Biochemist: The target is the anti-sigma F factor antagonist from Eubacteriales: MDISFDVIGKNMIITMEKELDHHNAEIVRNAADKYIYTNKITNIIFDFKKTIFMDSSGIGVILGRYKMVSTLGGKISVVNVRPEVERILLLSGLYKLIKKYESLEEALENENV

The starting nanobody, numbered sequentially along its chain, is: QVQLQESGGGLVQAGGSLRLSCAASGTTLRGSLVGWYRQAPGKEREFVATIFGGDMTLYADSVKGRFTISRDNAKNTVYLQMNSLKPEDTAVYYCAVLPRGSSSGVGGNEYWGQGTQVTVSS

Structure prediction before any mutation:
């Protein structure tokens, strides 16, 4: 699993791998939750620059993290979303809850509060 | 071949209730992402509700607390229970399914029903 986690200020950046599906969703969920508890994270930025496939399990990971950080007043953002991933994000209704930015730099400038 | 058959639309007075059904053949709705969407005249199609995974659900703010999405795996059918209907709920309602394990690939892999009209009169 080559998913990486970085912390910049109150933001945790999760760089996703080529796929986010039911095979690896639990691993992502558990790792993200551990980072949130240990680092006082307010916001999560999912970086999908490597991601070319996502199914409904991936939607569950994002929604679960949204529910968790929103109780802390935090937000979820997504960046570098490819058309393949965009489709299921649209169908799921997640864009009503999360924000898309065109780049990590844009997301950090807008969410660094 | 995946087919979705919608039913349960109609004319109802404001404050009333309707239950929409989306019956699927050619795919199993267990584990799939299934959603309801609506399109009013002159407006873009908008998200209403989704059910995915086991029992995870997501609702548009405009319907939260009034509408309930549910799934009956034995009947391979998804429902939208619509209570406390308002004139602004008037639209054609569509169901769509993205089957479990489907790629999110180019061109879309979801299937759509033909739509059912819901009309809420004051």
């Amino acid at each position: 699993m080559d998913i990486s986690f970085d912390v910049i200020g109150k933001n945790m950046i999760i760089t996703m791998e080529k796929e986010l599906d039911h095979h690896n969703a639990e691993i992502v969920r558990n790792a993200a939750d551990k980072y949130i508890y240990t680092n006082k994270i307010t916001n999560i930025i999912f970086d999908f620059k490597k991601t070319i496939f996502m199914d409904s399990s991936g939607i569950g990971v994002i929604l679960g993290r949204y529910k968790m950080v929103s109780t802390l007043g935090g937000k979820i953002s997504v960046v570098n979303v490819r058309p393949e991933v965009e489709r299921i994000l649209l169908l799921s209704g997640l864009y009503k809850l999360i924000k898309k930015y065109e780049s990590l730099e844009e997301a950090l400038e807008n969410e660094n509060v | 071949q995946v087919q979705l058959q919608e039913s349960g639309g109609g004319l109802v007075q404001a404050g009333g209730s309707l239950r929409l059904s989306c019956a699927a053949s050619g795919t199993t709705l267990r584990g799939s992402l299934v959603g309801w969407y609506r399109q009013a005249p002159g407006k873009e199609r908008e998200f209403v509700a989704t059910i995915f995974g086991g029992d995870m659900t997501l609702y548009a703010d405009s319907v939260k607390g009034r509408f309930t999405i549910s799934r009956d795996n034995a009947k391979n059918t998804v429902y939208l229970q619509m209570n406390s209907l308002k004139p602004e709920d008037t639209a054609v309602y569509y169901c769509a399914v993205l089957p479990r394990g489907s790629s999110s690939g180019v061109g879309g892999n979801e299937y759509w029903g033909q739509g059912t009209q819901v009309t809420v009169s004051s």

Structural biologist: All structures and outcomes here are computed predictions, unchecked by experiment.

Biochemist: For the first trial, evaluate the effect of G31E/G53F on affinity.

Structural biologist: Predicted affinity decreases. Both binder glycines, in CDR1 and CDR2, only graze the target's Ser56. Glu31 makes a backbone hydrogen bond to it, but Phe53 finds no steady partner. The pose shifts, and the binder's Ser103 loses the target's Phe53. Neither swap can be blamed alone, and the start remains the running best.

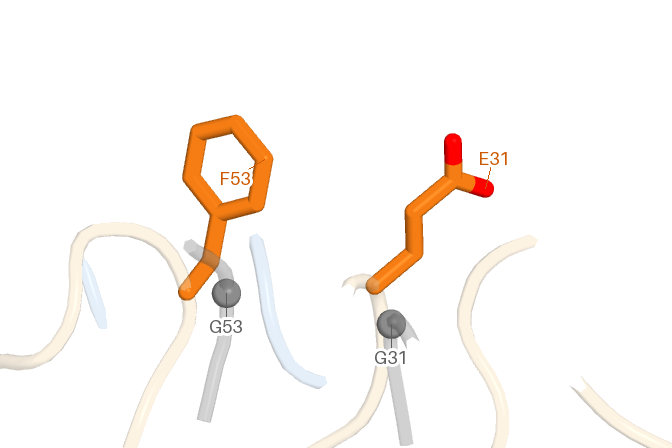
G31E/G53F, with no target residue near enough to draw; close-ups show old side chains in gray, new ones in orange and target residues in blue. In every panel, a dashed line is a polar contact in that particular model; the discussion ignores those that don't recur across predictions.

Biochemist: Could you say whether S32A is favourable for binding?

Structural biologist: Yes, it is predicted to be favourable, and joins the running best. Neither serine nor alanine at this CDR1 position touches the target steadily. Elsewhere, the binder's Ser104 gains a hydrogen bond to the backbone of target Ile88, and its Glu110 settles against target Arg87. The effect seems indirect, perhaps through loop shape.

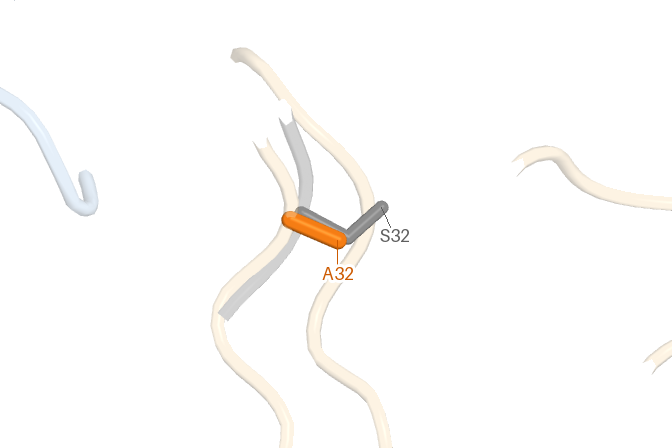
S32A, with no target residue close enough to draw.

Biochemist: Judge Y59W/S104Y: does binding drop?

Structural biologist: Yes, predicted binding drops, so both are discarded. In CDR2, Tyr59 brushes the target's Lys96, while tryptophan holds no contact. In CDR3, Ser104 lies against target Arg87 and hydrogen-bonds to the Ile88 backbone; tyrosine gives up both to rest on Glu84. The ring may be too large for serine's niche, though the swaps aren't separated.

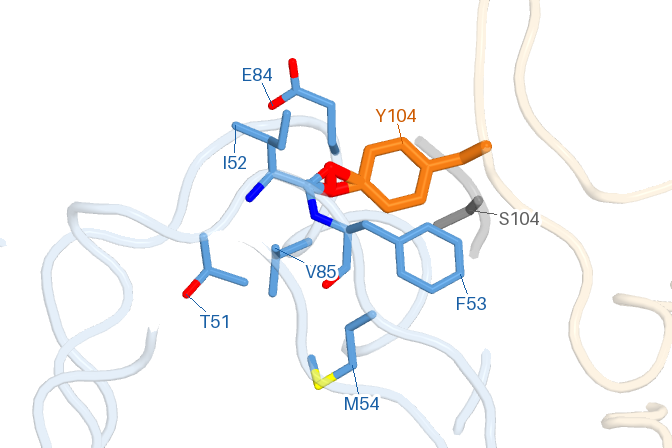
S104Y, with the old binder laid onto the new pose, near target Phe53, Met54 and Glu84.

Biochemist: Is F52Y an improvement or a regression over the running best?

Structural biologist: A predicted regression. Either ring at this CDR2 position sits against the target's Ile59 and Leu63, but with tyrosine the binder's Ser104 loses its hydrogen bond to target Ile88. An added hydroxyl plausibly suits that greasy surface poorly. Phenylalanine stays.

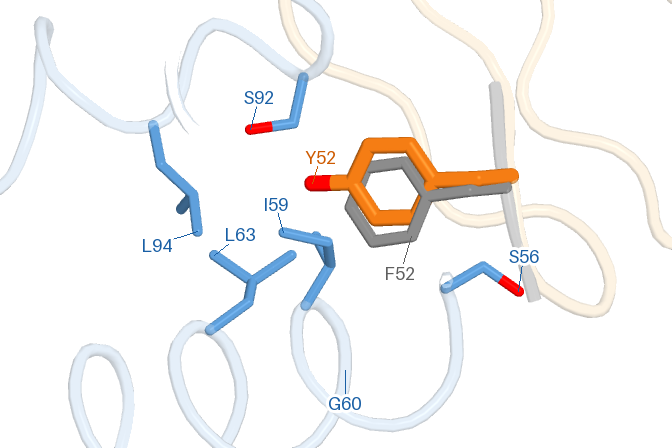
F52Y beside target Ile59, Gly60 and Leu63.

Biochemist: Categorise L58I/G105S: affinity-enhancing, reducing or neutral.

Structural biologist: Enhancing, by prediction, and both enter the running best. The binder's Leu58, in CDR2, meets target Gly93, Leu94 and Leu97; isoleucine keeps these and also reaches Leu63. In CDR3, glycine and serine at 105 both merely skim the area around target Glu84. A better fit of isoleucine to the hydrophobic patch is a reasonable guess, but the credit is shared.

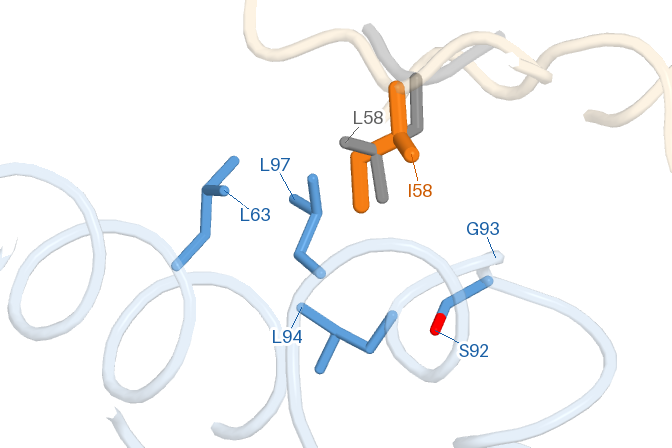
L58I among target Leu63, Gly93, Leu94 and Leu97.

Biochemist: Predict the consequence of G101D for target engagement.

Structural biologist: Probably weaker engagement, so glycine stays. Gly101 in CDR3 lies lightly by the target's Phe53 and Asp55, whereas aspartate makes no steady contact. The binder's Ser103 also loses target Phe53 and its hydrogen bond to the Met54 backbone. Repulsion from Asp55 could contribute, or the loop may simply need glycine's flexibility.

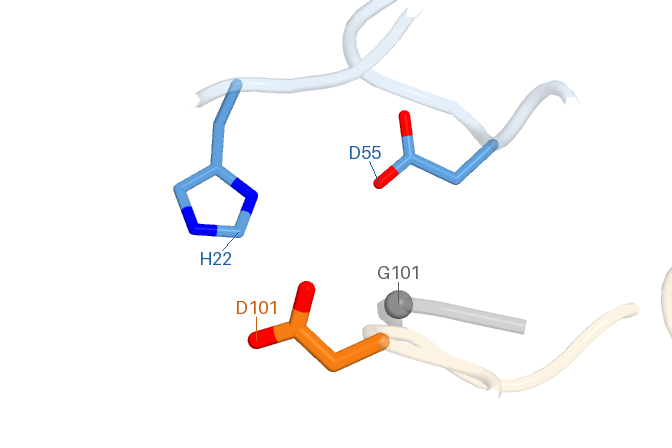
G101D near target His22 and Asp55.

Biochemist: What is the effect of S102N/S103Q on affinity?

Structural biologist: No discernible effect is predicted, and the serines stay. In CDR3, Asn102 replaces faint contacts with a backbone hydrogen bond to target Arg87. Gln103 trades the target's Phe53 and Met54 for contact with Asp55 and Ile88 and hydrogen bonds to Ser56. Meanwhile the binder's Phe52 leaves target Leu63, and its Ser104 loosens. Gains and losses appear to cancel.

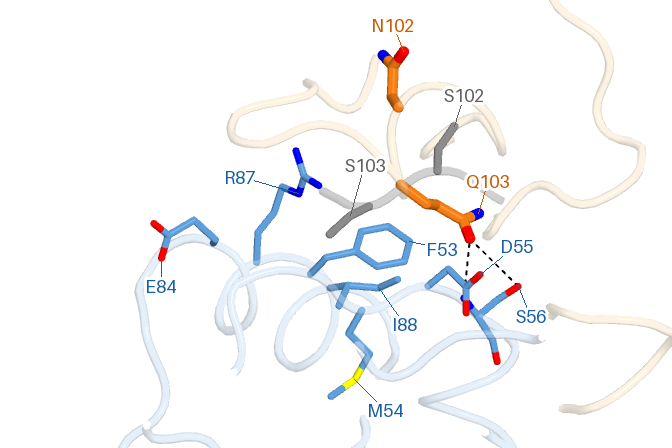
S102N/S103Q with target Phe53, Met54, Asp55, Ser56, Arg87 and Ile88.

Biochemist: Would V106R be a favourable change?

Structural biologist: It is predicted to be neutral, and isn't kept. Val106 in CDR3 touches the target's Pro83, while arginine lies against the target's Phe53 instead. One contact replaces another, suggesting some tolerance here.

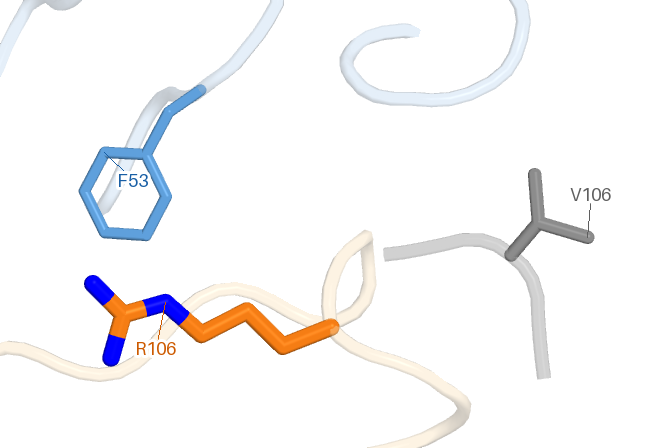
V106R, with the old binder laid onto the new pose, beside target Phe53.

Biochemist: Does binding drop with G101P?

Structural biologist: Yes, it drops in the prediction, and glycine stays. Proline sits more closely against the target's Phe53 and Asp55, yet the binder's Ser103 again loses target Phe53 and Met54. Since uncharged proline shares this effect with aspartate, loop conformation looks a likelier cause than charge.

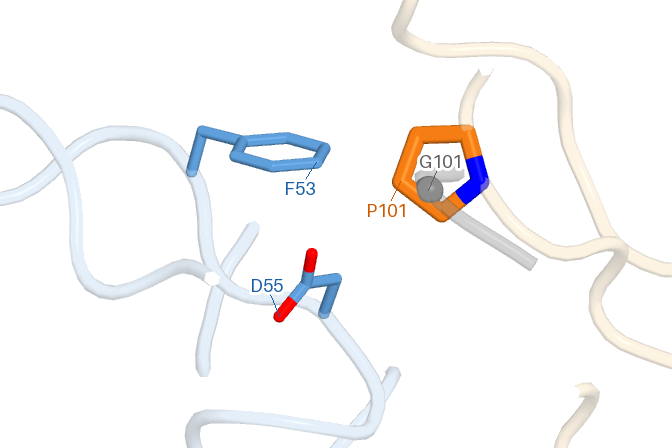
G101P against target Phe53 and Asp55.

Biochemist: Is I58F an improvement or a regression?

Structural biologist: A large predicted regression, so isoleucine stays. Phenylalanine keeps the target's Gly93 and Leu97 but loses Leu63 and Leu94, and the binder's framework Phe47 parts from target Lys96. Hydrophobicity alone seems insufficient: a broad, flat ring probably cannot nestle where a branched chain does.

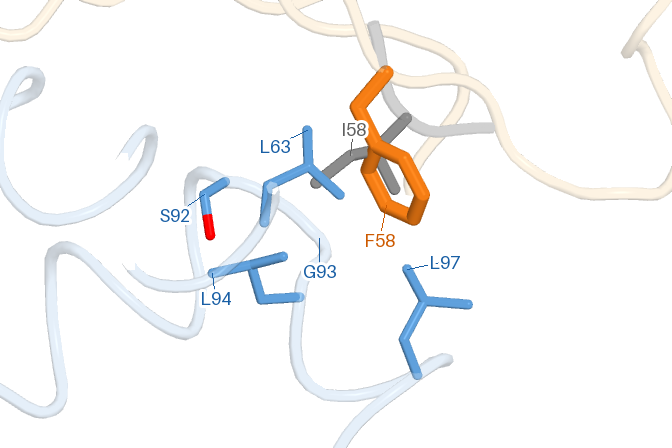
I58F among target Leu63, Gly93, Leu94 and Leu97.

Biochemist: How would you categorise F52V/R100F/G108E?

Structural biologist: As affinity-enhancing in the model, and all three join the running best. Val52 only brushes the target's Ile59 and Leu63, where phenylalanine sat firmly. In CDR3, Arg100 has no steady partner, but Phe100 rests on target His22, and Glu108 loses glycine's faint touch on target Arg87. The binder's Ser105 also settles on target Glu84. The ring against histidine is an appealing explanation, but no swap is isolated.

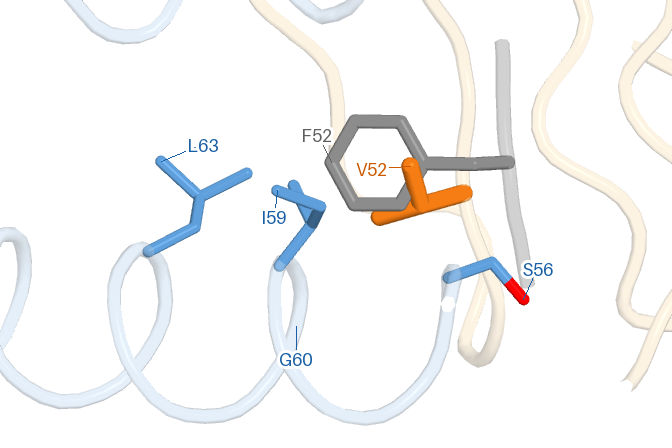
F52V facing target Ser56, Ile59, Gly60 and Leu63.

Biochemist: What do you predict for engagement with G101Y/S102V?

Structural biologist: Probably much weaker engagement, and neither is kept. Tyr101 reaches the target's His22 and Val102 its Phe53, where the smaller residues made only light contact. But the binder's Ser103 loses target Phe53 and Met54, and its Phe47 loses target Ser92. The new hydrophobic contacts seem to come at the cost of the loop's fit.

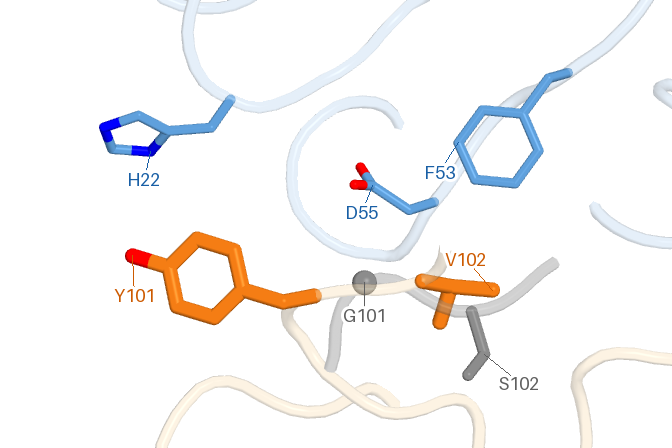
G101Y/S102V near target His22, Phe53 and Asp55.

Biochemist: Evaluate the effect of I58R/S103G on affinity.

Structural biologist: Predicted affinity decreases sharply, so both are dropped. Arg58 retains the target's Leu63 and Leu97 but loses Gly93 and Leu94, and puts a charge by a hydrophobic patch. Gly103 hardly reaches target Phe53 and lacks serine's hydrogen bond to Met54. Either swap could be costly.

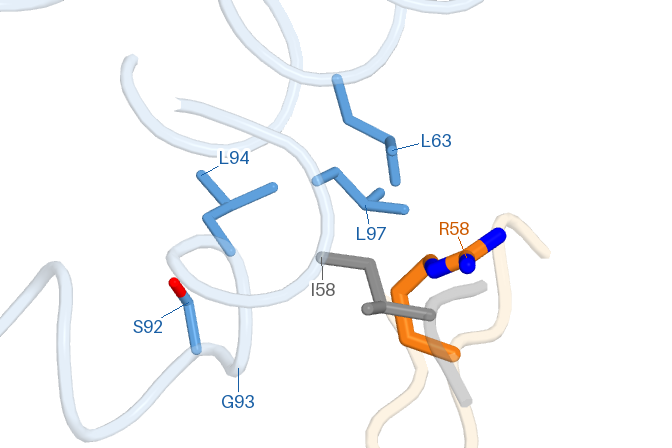
I58R among target Leu63, Gly93, Leu94 and Leu97.

Biochemist: Could you say whether S105V is favourable?

Structural biologist: Neither favourable nor harmful, by prediction, so serine stays. Both side chains lie against the target's Glu84, and nothing else changes. That contact apparently doesn't need the hydroxyl.

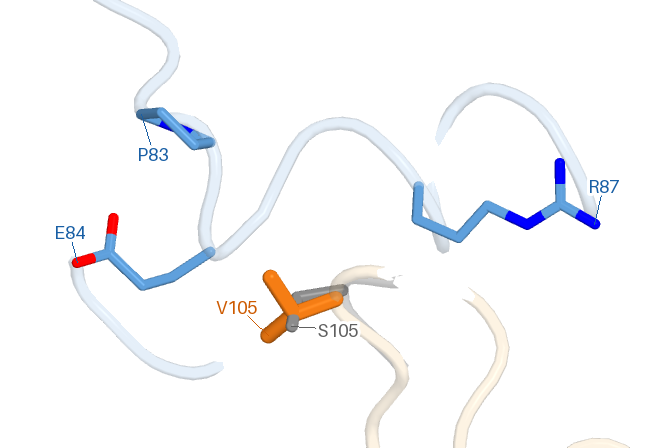
S105V beside target Pro83, Glu84 and Arg87.

Biochemist: Judge Y59R/S103D: does binding drop?

Structural biologist: Yes, modelled binding drops, and neither is kept. Arg59 loses tyrosine's light touch on target Lys96. Asp103 scarcely meets target Phe53 and gives up the hydrogen bond to Met54. Each puts a charge in a region with a like one, the target's Lys96 or Asp55, which may hurt, though their shares are unknown.

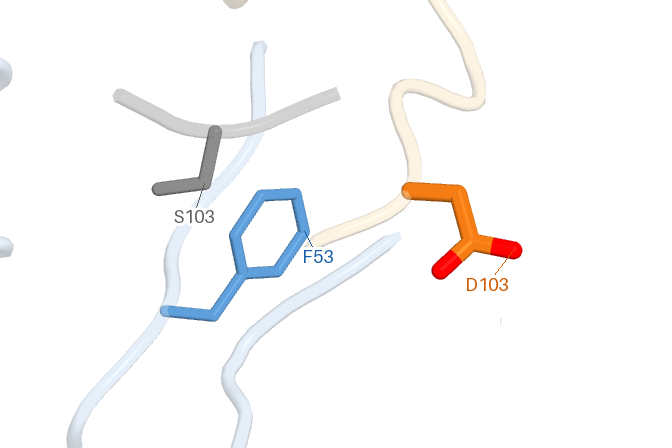
S103D, with the old binder laid onto the new pose, beside target Phe53.

Biochemist: Is Y59H/G101F/G107P an improvement or a regression?

Structural biologist: A predicted regression, so none is carried forward. His59 and, in CDR3, Pro107 lose faint contacts with the target's Lys96 and Arg87, respectively. Phe101 lies on target Phe53, but the binder's Ser103 loses that residue and Met54. This repeats the pattern of the other Gly101 replacements, although the accompanying swaps may contribute.

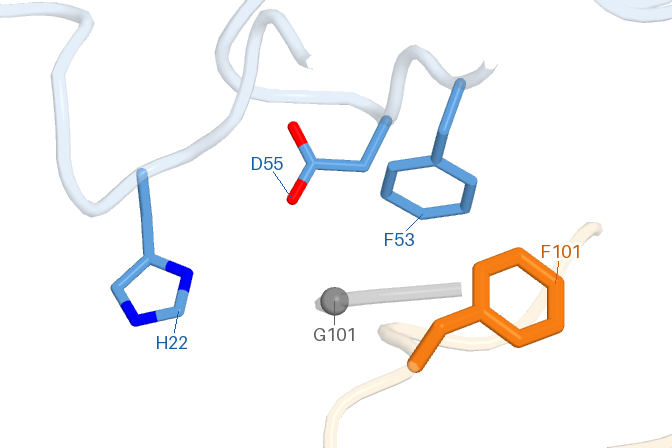
G101F near target His22, Phe53 and Asp55.

Biochemist: Categorise V52N.

Structural biologist: Affinity-reducing in the prediction, so valine stays. Asparagine still skims the target's Gly60 and Leu63 but no longer Ser56 or Ile59, and the binder's Leu33 loses target Leu91. As with tyrosine, a polar group seems ill suited to this nonpolar helix surface.

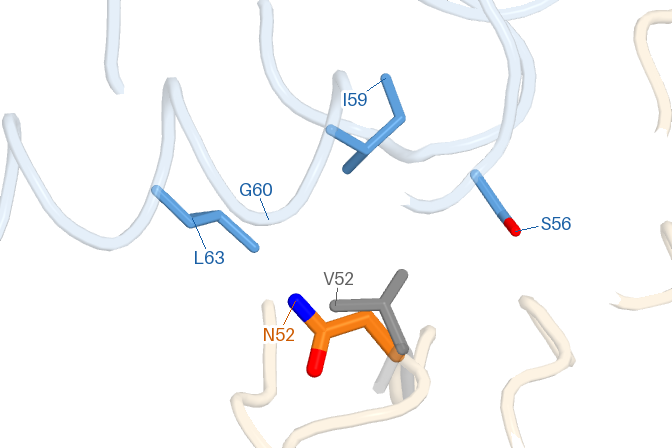
V52N facing target Ser56, Ile59, Gly60 and Leu63.

Biochemist: Which design is best overall?

Structural biologist: The one carrying S32A/F52V/L58I/R100F/G105S/G108E, predicted to be far better than the start, with a confidently modelled interface: QVQLQESGGGLVQAGGSLRLSCAASGTTLRGALVGWYRQAPGKEREFVATIVGGDMTIYADSVKGRFTISRDNAKNTVYLQMNSLKPEDTAVYYCAVLPFGSSSSVGENEYWGQGTQVTVSS

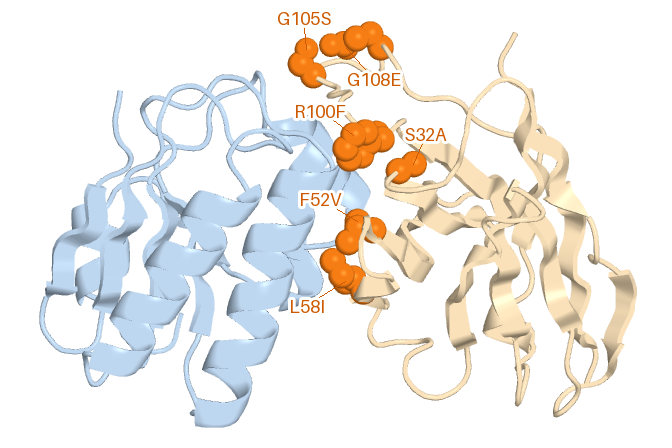
The whole final complex, with the target pale blue, the binder pale orange and side chains that differ from the start as orange spheres.

Biochemist: What does this target want from a binder?

Structural biologist: The predictions favour hydrophobic cover of its helices, secured by hydrogen bonds to its backbone. The binder's Leu33, Tyr37, Phe47 and Trp112 gather around target Leu91 and Ser92, with Tyr37 and Thr50 supplying those bonds. Its Met56 covers target Gly60 and Leu63, its Leu98 meets target Ile88, and its Glu110 forms a salt bridge with target Arg87. None of these binder positions is varied, so their importance is inferred from the structure.

Among the varied binder positions, the predictions favour a branched aliphatic residue at 58 and a nonpolar one at 52. Alanine is preferred to serine at 32, and the best design has an aromatic ring at 100 against target His22. Glycine at 101 appears to let Ser103 reach target Phe53 and the Met54 backbone, while 105 and 106 look more forgiving.

They disfavour a ring at 58, polar groups at 52 and every tested replacement of Gly101. Arginine at 58, glycine or aspartate at 103, tyrosine at 104 and changes to Tyr59 also look unpromising, though they appear only in combinations. Above all, a new contact seems worth little if it dislodges those the loop already makes.